Reading the edits to a minibinder for an Ig-like domain-containing protein

Target, an Ig-like domain-containing protein from Clupeocephala (possibly a single domain of it): MQTRTLLLTLTLTLGFSLMTTGEPLHAQCRVIWLFGIPCQDVFVSLVNQIKAWRGMSGCLTVGQRCLYELVSATPFHIVAKHTSRQWTSKQDLTFHLVATEESVCRVTGYSISKAWARLEDNGTTYCTLYNLVEGSGLVDAEGYKMYTNEWICLEYSTANCTIY

Starting design, an 86-residue minibinder: MEKIDKLIKKLSGGNPELEKQYEELFEKMKKNNPKLSLEEIEKKFQQEFAFKDAKLFDEFLELYKEVKGIDSEDAEEKYIKDMFGN

The two are predicted to dock like this:
Amino acid sequence: MQTRTLLLTLTLTLGFSLMTTGEPLHAQCRVIWLFGIPCQDVFVSLVNQIKAWRGMSGCLTVGQRCLYELVSATPFHIVAKHTSRQWTSKQDLTFHLVATEESVCRVTGYSISKAWARLEDNGTTYCTLYNLVEGSGLVDAEGYKMYTNEWICLEYSTANCTIY
Amino acid sequence: MEKIDKLIKKLSGGNPELEKQYEELFEKMKKNNPKLSLEEIEKKFQQEFAFKDAKLFDEFLELYKEVKGIDSEDAEEKYIKDMFGN
């Protein structure tokens, strides 16, 4: 009891994103993409898609392909937000872009839900990332590959990104 | 165990304060995941930090190539598949 109280106090005083417990309290998703096109083209495609889904026009009937907000963008780092209509929660999104050998762009995506202590996310953190890549047409890019798993991306394998 | 020590040294760049912080984080991951093997913990440690810095990703990739004896053009994809795929 005293030991757990001390651990909670220490975690509260140290700042929390990188050093938290082994069980995440927020839904999170991490994905690695490879694209066989220049990172500049990937960057432009993602930024344009985020801007295009600002507001409600992308989800007038169903889905969450709307309410994106671009926070900052540099050629190597994109920060955005998404608001979930059905859950009234927000996701913080990050993309890092690295030009690797010649014509390959490696992209690491990160999405975290601001909703506290959710047991079930229905793949929302995954879908908020994937929908940008799919909607921009990057899934059709030369050399397109995607890597993730259930450990680093909550409910990835059961997500239906077309209807959430 | 010697593999994780090499990894932490690469992560810290020789800075002893960073070395200590990474060692403490690794020990927390072990404590919080008592049912995972040491190899699984090391894999999750790499997964956690590979997204932070392109330099760190490249260091992990080079260690992977050395350990597996791989020097092919598709080494990066093999690493990504092994470490971050299903």

The target site includes strand residues R30, I32, L34, H96, T100, V104, R106, T108, K145 and Y147, loop residues T148, N149, W151 and I152, and Y156 in a helix. The starting design has no reliably modelled position on the target. All structures here are computed, so every effect on binding is a prediction, not a measurement.

Each round edits the binder and is compared with the parent sequence, the best design up to that point.

1. What follows from E to N at position 48, in helix 3, together with I to L at position 80, in helix 5? Result: Predicted affinity decreases, and the starting design remains the parent sequence. One edit removes a negative charge and the other moves the branch point of a hydrophobic side chain. Neither design docks reliably, so no contacts explain the decrease, and neither edit can be singled out.

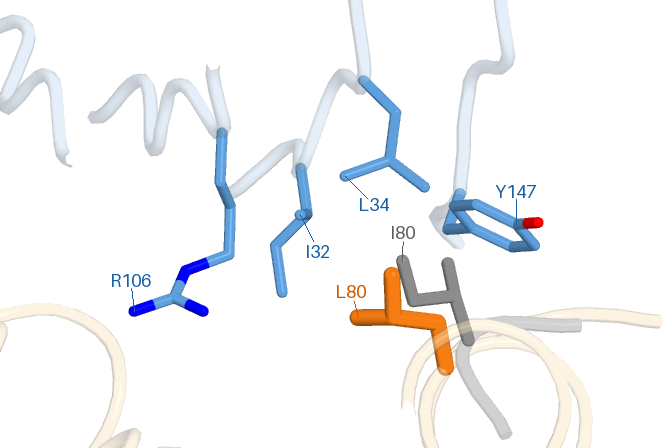
I to L at position 80 is shown with target I32, L34, R106 and Y147, with the old side chain gray, the new one orange and target residues blue, as in all the close-ups. Throughout, dashed lines are the polar contacts of just the one model drawn; the description keeps to bonds found in a majority of the models.

2. How does the binder respond to K to R at position 81, in helix 5? Result: Computed binding is essentially unchanged, and the edit is not kept. Both side chains are long and positively charged, which may make them interchangeable here, but the placement is uncertain with either.

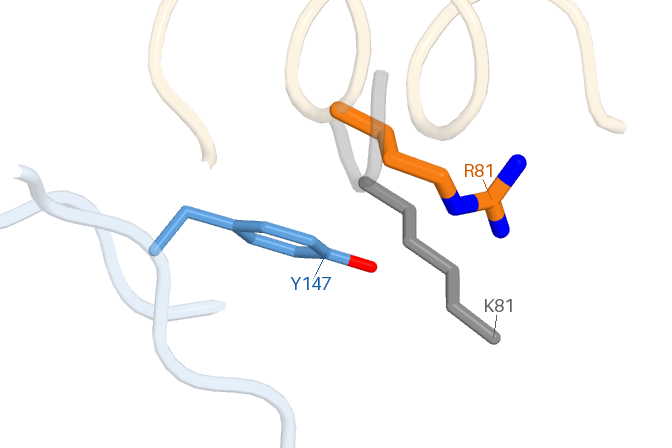
K to R at position 81 is shown with target Y147.

3. What is the effect of E to D at position 76, also in helix 5? Result: Predicted affinity stays about level, so the parent sequence stands. Where the parent has no dependable pose, the variant's D76 forms a salt bridge with target R106. A carboxylate is a natural partner for arginine, yet this pairing brings no overall gain.

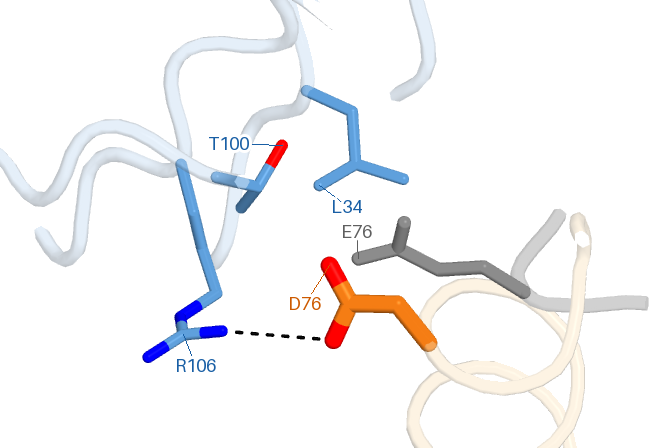
E to D at position 76 is shown with target L34, T100 and R106.

4. What happens with F to E at position 51, in a binder loop? Result: The variant is expected to be a weaker binder and is set aside. Neither version has a settled pose to inspect. Trading an aromatic ring for a charge may remove hydrophobic surface useful for folding or binding.

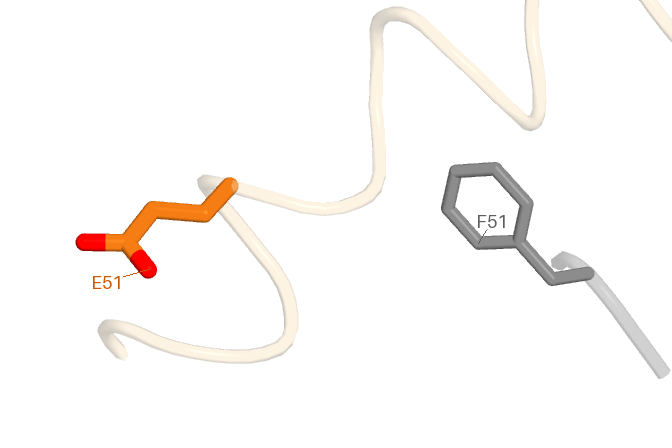
F to E at position 51 is shown with the old binder laid onto the new pose and no target residue close enough to draw.

5. How does E to Y at position 76 compare with the parent sequence? Result: The modelled interaction gets weaker, and E76 stays. The placement remains unresolved, so contacts offer no explanation. A bulky, rigid ring may fit this position less well than the smaller acidic side chains.

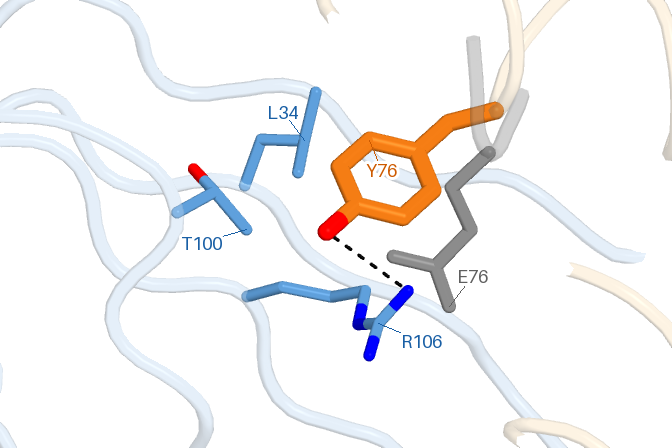
E to Y at position 76 is shown with target L34, T100 and R106, with the old binder laid onto the new pose.

6. What does K to E at position 81 do? Result: Computed binding goes down, and the edit is dropped. Again, neither design docks convincingly. Since arginine is tolerated and glutamate is not, the position may prefer a long, positive side chain to an acidic one.

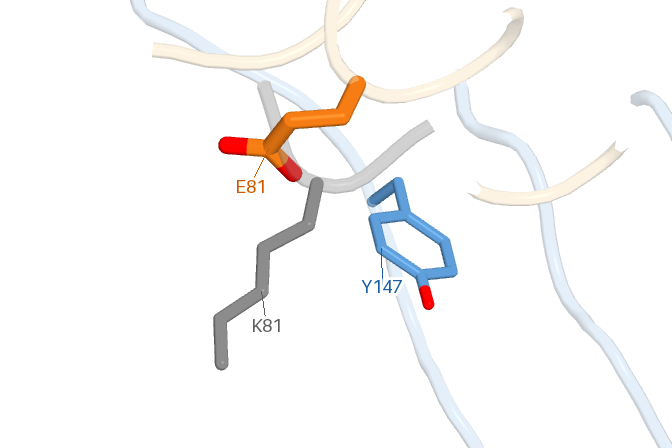
K to E at position 81 is shown with target Y147.

7. What comes of E to Q at position 76? Result: Predicted affinity increases, and this variant becomes the parent sequence. The binder now has a defined pose, with Q76 hydrogen bonding to target R106. Glutamine keeps glutamate's reach, sheds its charge and can both donate and accept hydrogen bonds. Given that aspartate changes little and tyrosine does worse, a slender, neutral polar group seems to suit this spot.

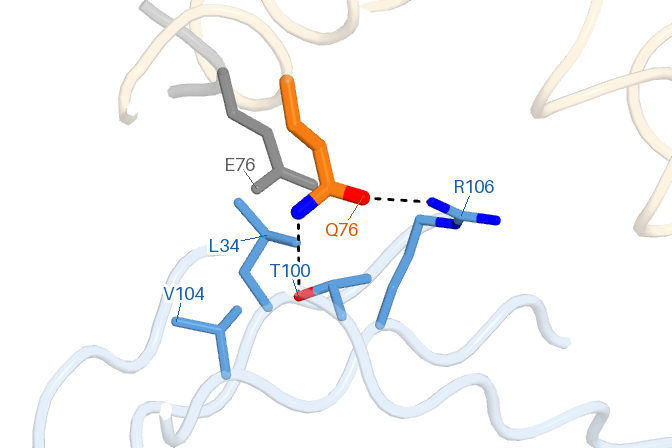
E to Q at position 76 is shown with target L34, T100, V104 and R106.

8. How does the design fare with L to K at position 25, in helix 2, and E to K at position 77, in helix 5? Result: The pair is predicted to destabilize the complex greatly and is not kept. In the parent, L25 rests against target F16 and M19. Binder E77 lies against target L34 and K145, forms a salt bridge with K145 and hydrogen bonds to Y147. The variant loses its defined pose. A lysine at 77 would face K145 with a like charge, a plausible cause, although the two edits are not tested separately.

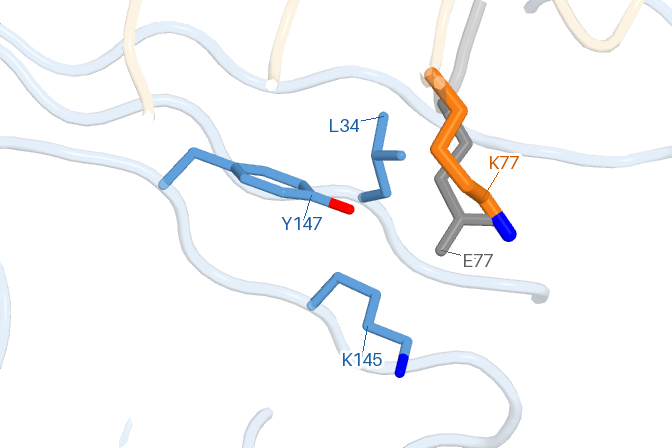
E to K at position 77 is shown with target L34, K145 and Y147.

9. What follows from A to K at position 54, in a loop, with I to H at position 80? Result: Computed binding falls sharply, and the parent sequence is retained. There, A54 just grazes target H96, V98 and R106, while I80 nestles against target I32, L34 and Y147. The variant cannot be placed reliably. Lysine could crowd the surface or repel R106, and polar histidine could be a poor match for the hydrophobic patch; either or both may be responsible.

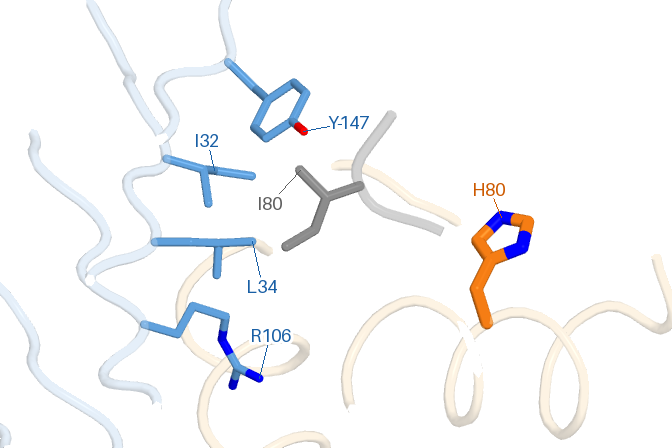
I to H at position 80 is shown with target I32, L34, R106 and Y147, with the variant laid onto the earlier design's pose.

10. What is the combined effect of E to S at position 2 and E to K at position 73, both in loops, L to E at position 25, and Q to N at position 47, in helix 3? Result: The variant is expected to be a much stronger binder, and all four edits enter the parent sequence. Like Q47 before it, N47 sits against target W151 and I152, but the shorter amide adds a hydrogen bond to target N149. Binder E73 lies near the like-charged target E102, whereas K73 has no persistent contact, so a repulsion may be relieved. Position 2 makes no lasting contact in either form. E25 gives up the leucine's packing on target F16 and M19, suggesting that this contact is dispensable. The pose also shifts: binder K43 comes to rest on W151, and binder N86 leaves N149. The gain cannot be assigned to any one edit.

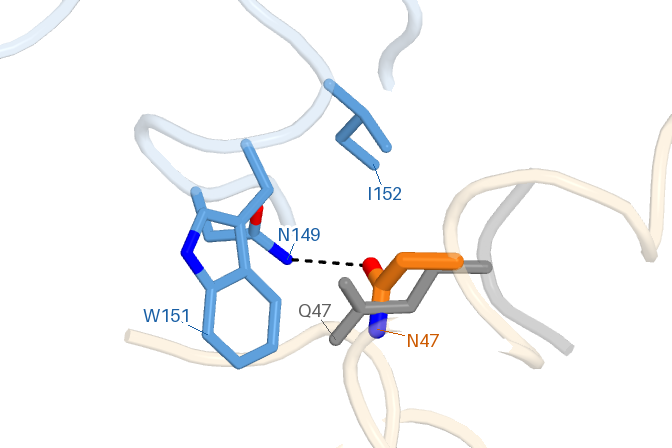
Q to N at position 47 is shown with target N149, W151 and I152.

11. How does the binder respond to K to V at position 44, in helix 3? Result: Predicted affinity decreases steeply, so K44 stays. The lysine lies against target W151, and with valine the pose becomes uncertain. Lysine's long carbon chain can stretch along a tryptophan ring. Valine is short and branched and favors helices less, so it may lose that reach or unsettle helix 3.

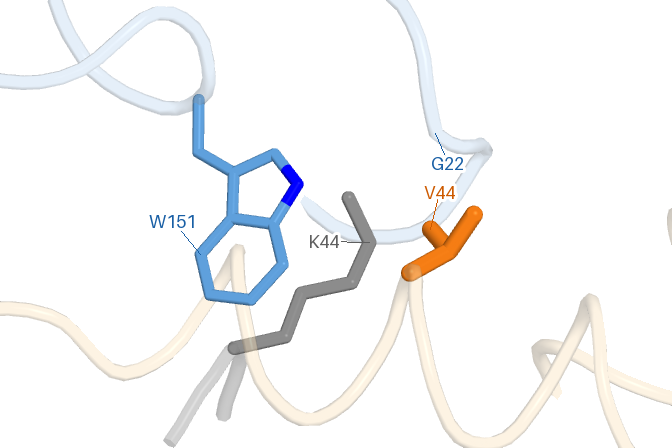
K to V at position 44 is shown with target G22 and W151, with the variant laid onto the earlier design's pose.

12. What happens with E to L at position 40 and F to Y at position 49, both in helix 3, plus F to M at position 51 and M to D at position 83, in helix 5? Result: The modelled interaction gets far weaker, and none of the edits is kept. In the parent, E40 only brushes target W151, M83 only brushes target N149, and F49 has no sustained target contact. Binder F51, however, presses against target R30, I32 and T108. The variant has no dependable pose. Losing the flat ring at 51 is a reasonable suspect, consistent with round 4, but the other edits could contribute.

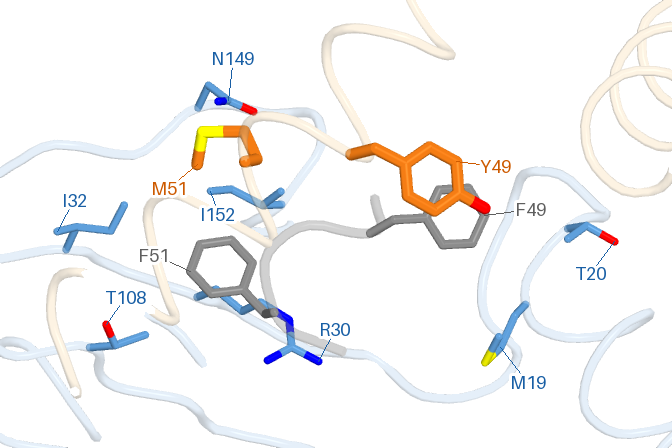
F to M at position 51 and F to Y at position 49 are shown with target residues including R30, I32 and T108, with the variant laid onto the earlier design's pose.

13. What comes of Q to I at position 21, in helix 2, with I to R at position 80? Result: This variant is expected to be a much weaker binder, and the parent sequence holds. Q21 makes only glancing contact with target F16, while I80 sits on the patch formed by target I32, L34 and Y147. After the edits, the docking is unresolved. Burying a charged arginine on that patch would probably be costly, though its effect is not isolated.

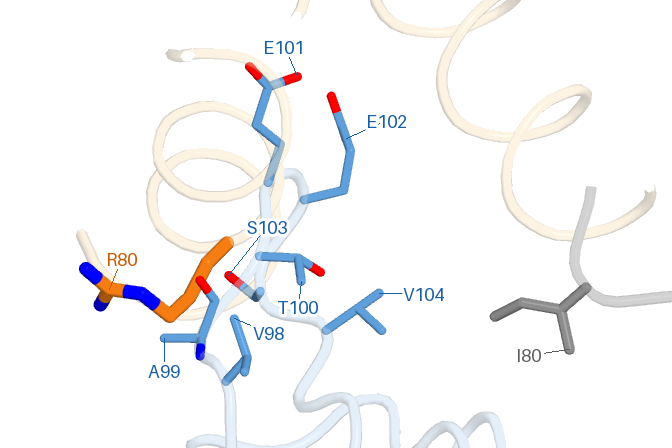
I to R at position 80 is shown with target residues V98 through V104, with the variant laid onto the earlier design's pose.

14. What is the effect of K to E at position 28, in helix 2, with S to N at position 72, in a loop? Result: Computed binding goes up, and both edits are carried forward. Neither position holds a lasting target contact before or after, so contacts do not explain the gain. A change in the binder's surface charge or loop conformation might play a part.

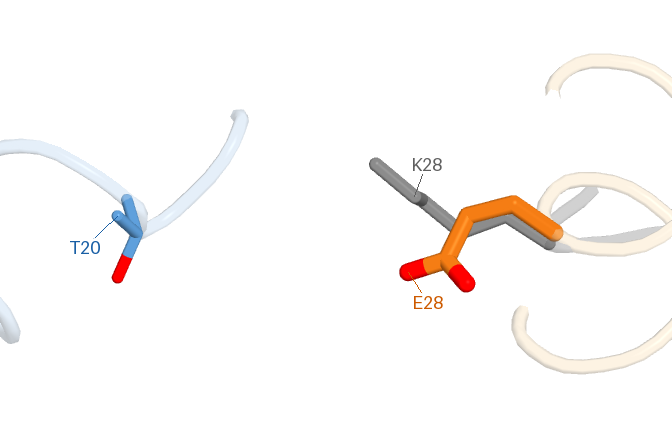
K to E at position 28 is shown with target T20.

15. What does K to Y at position 3, in helix 1, do? Result: The edit is predicted to stabilize the complex and is kept. Neither lysine nor tyrosine touches the target consistently. Any benefit is presumably indirect, perhaps through the binder's own packing or charge.

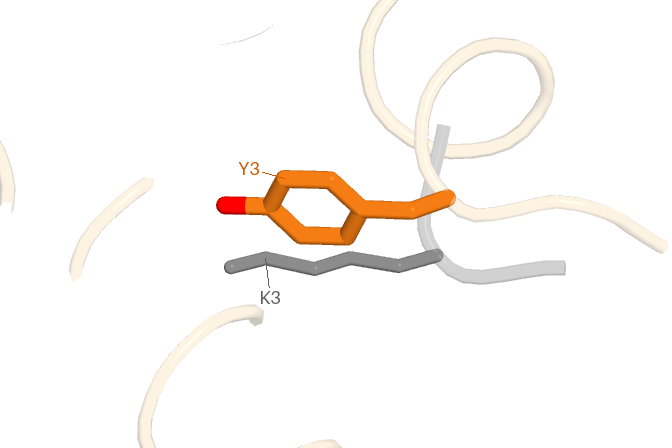
K to Y at position 3 is shown with no target residue close enough to draw.

The best design overall is the variant from round 15, carrying the edits from rounds 7, 10, 14 and 15. It has a confidently modelled interface and is expected to be a far stronger binder than the starting design.

Final design: MSYIDKLIKKLSGGNPELEKQYEEEFEEMKKNNPKLSLEEIEKKFQNEFAFKDAKLFDEFLELYKEVKGIDNKDAQEKYIKDMFGN

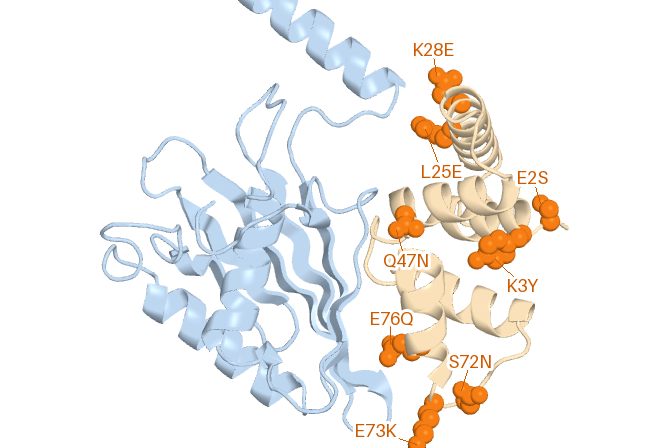
The whole final complex is shown with the target pale blue, the binder pale orange and the side chains that differ from the start as orange spheres.

What does this target want from a binder? The predictions favor hydrophobic side chains over the target's strands. Binder F51 covers target R30, I32 and T108, F57 meets I32 and R106, I80 meets I32, L34 and Y147, and F84 also lies on I32.

Around this center, they favor well-matched polar groups. The neutral amide of binder Q76 hydrogen bonds to target T100 and R106, while acidic D58 forms a salt bridge with R106. Acidic E77 pairs with target K145 and hydrogen bonds to Y147, against which the long side chain of binder K81 rests. At the target's loop, binder K43 and K44 lie along W151, the short amide N47 sits against W151 and I152, and both N47 and the backbone of F84 hydrogen bond to N149.

Single edits in the models argue against valine at 44, glutamate at 51 or 81, and tyrosine at 76. Combined edits suggest, less firmly, avoiding a positive charge at 54 or 77 and any replacement of I80, especially a polar or charged one.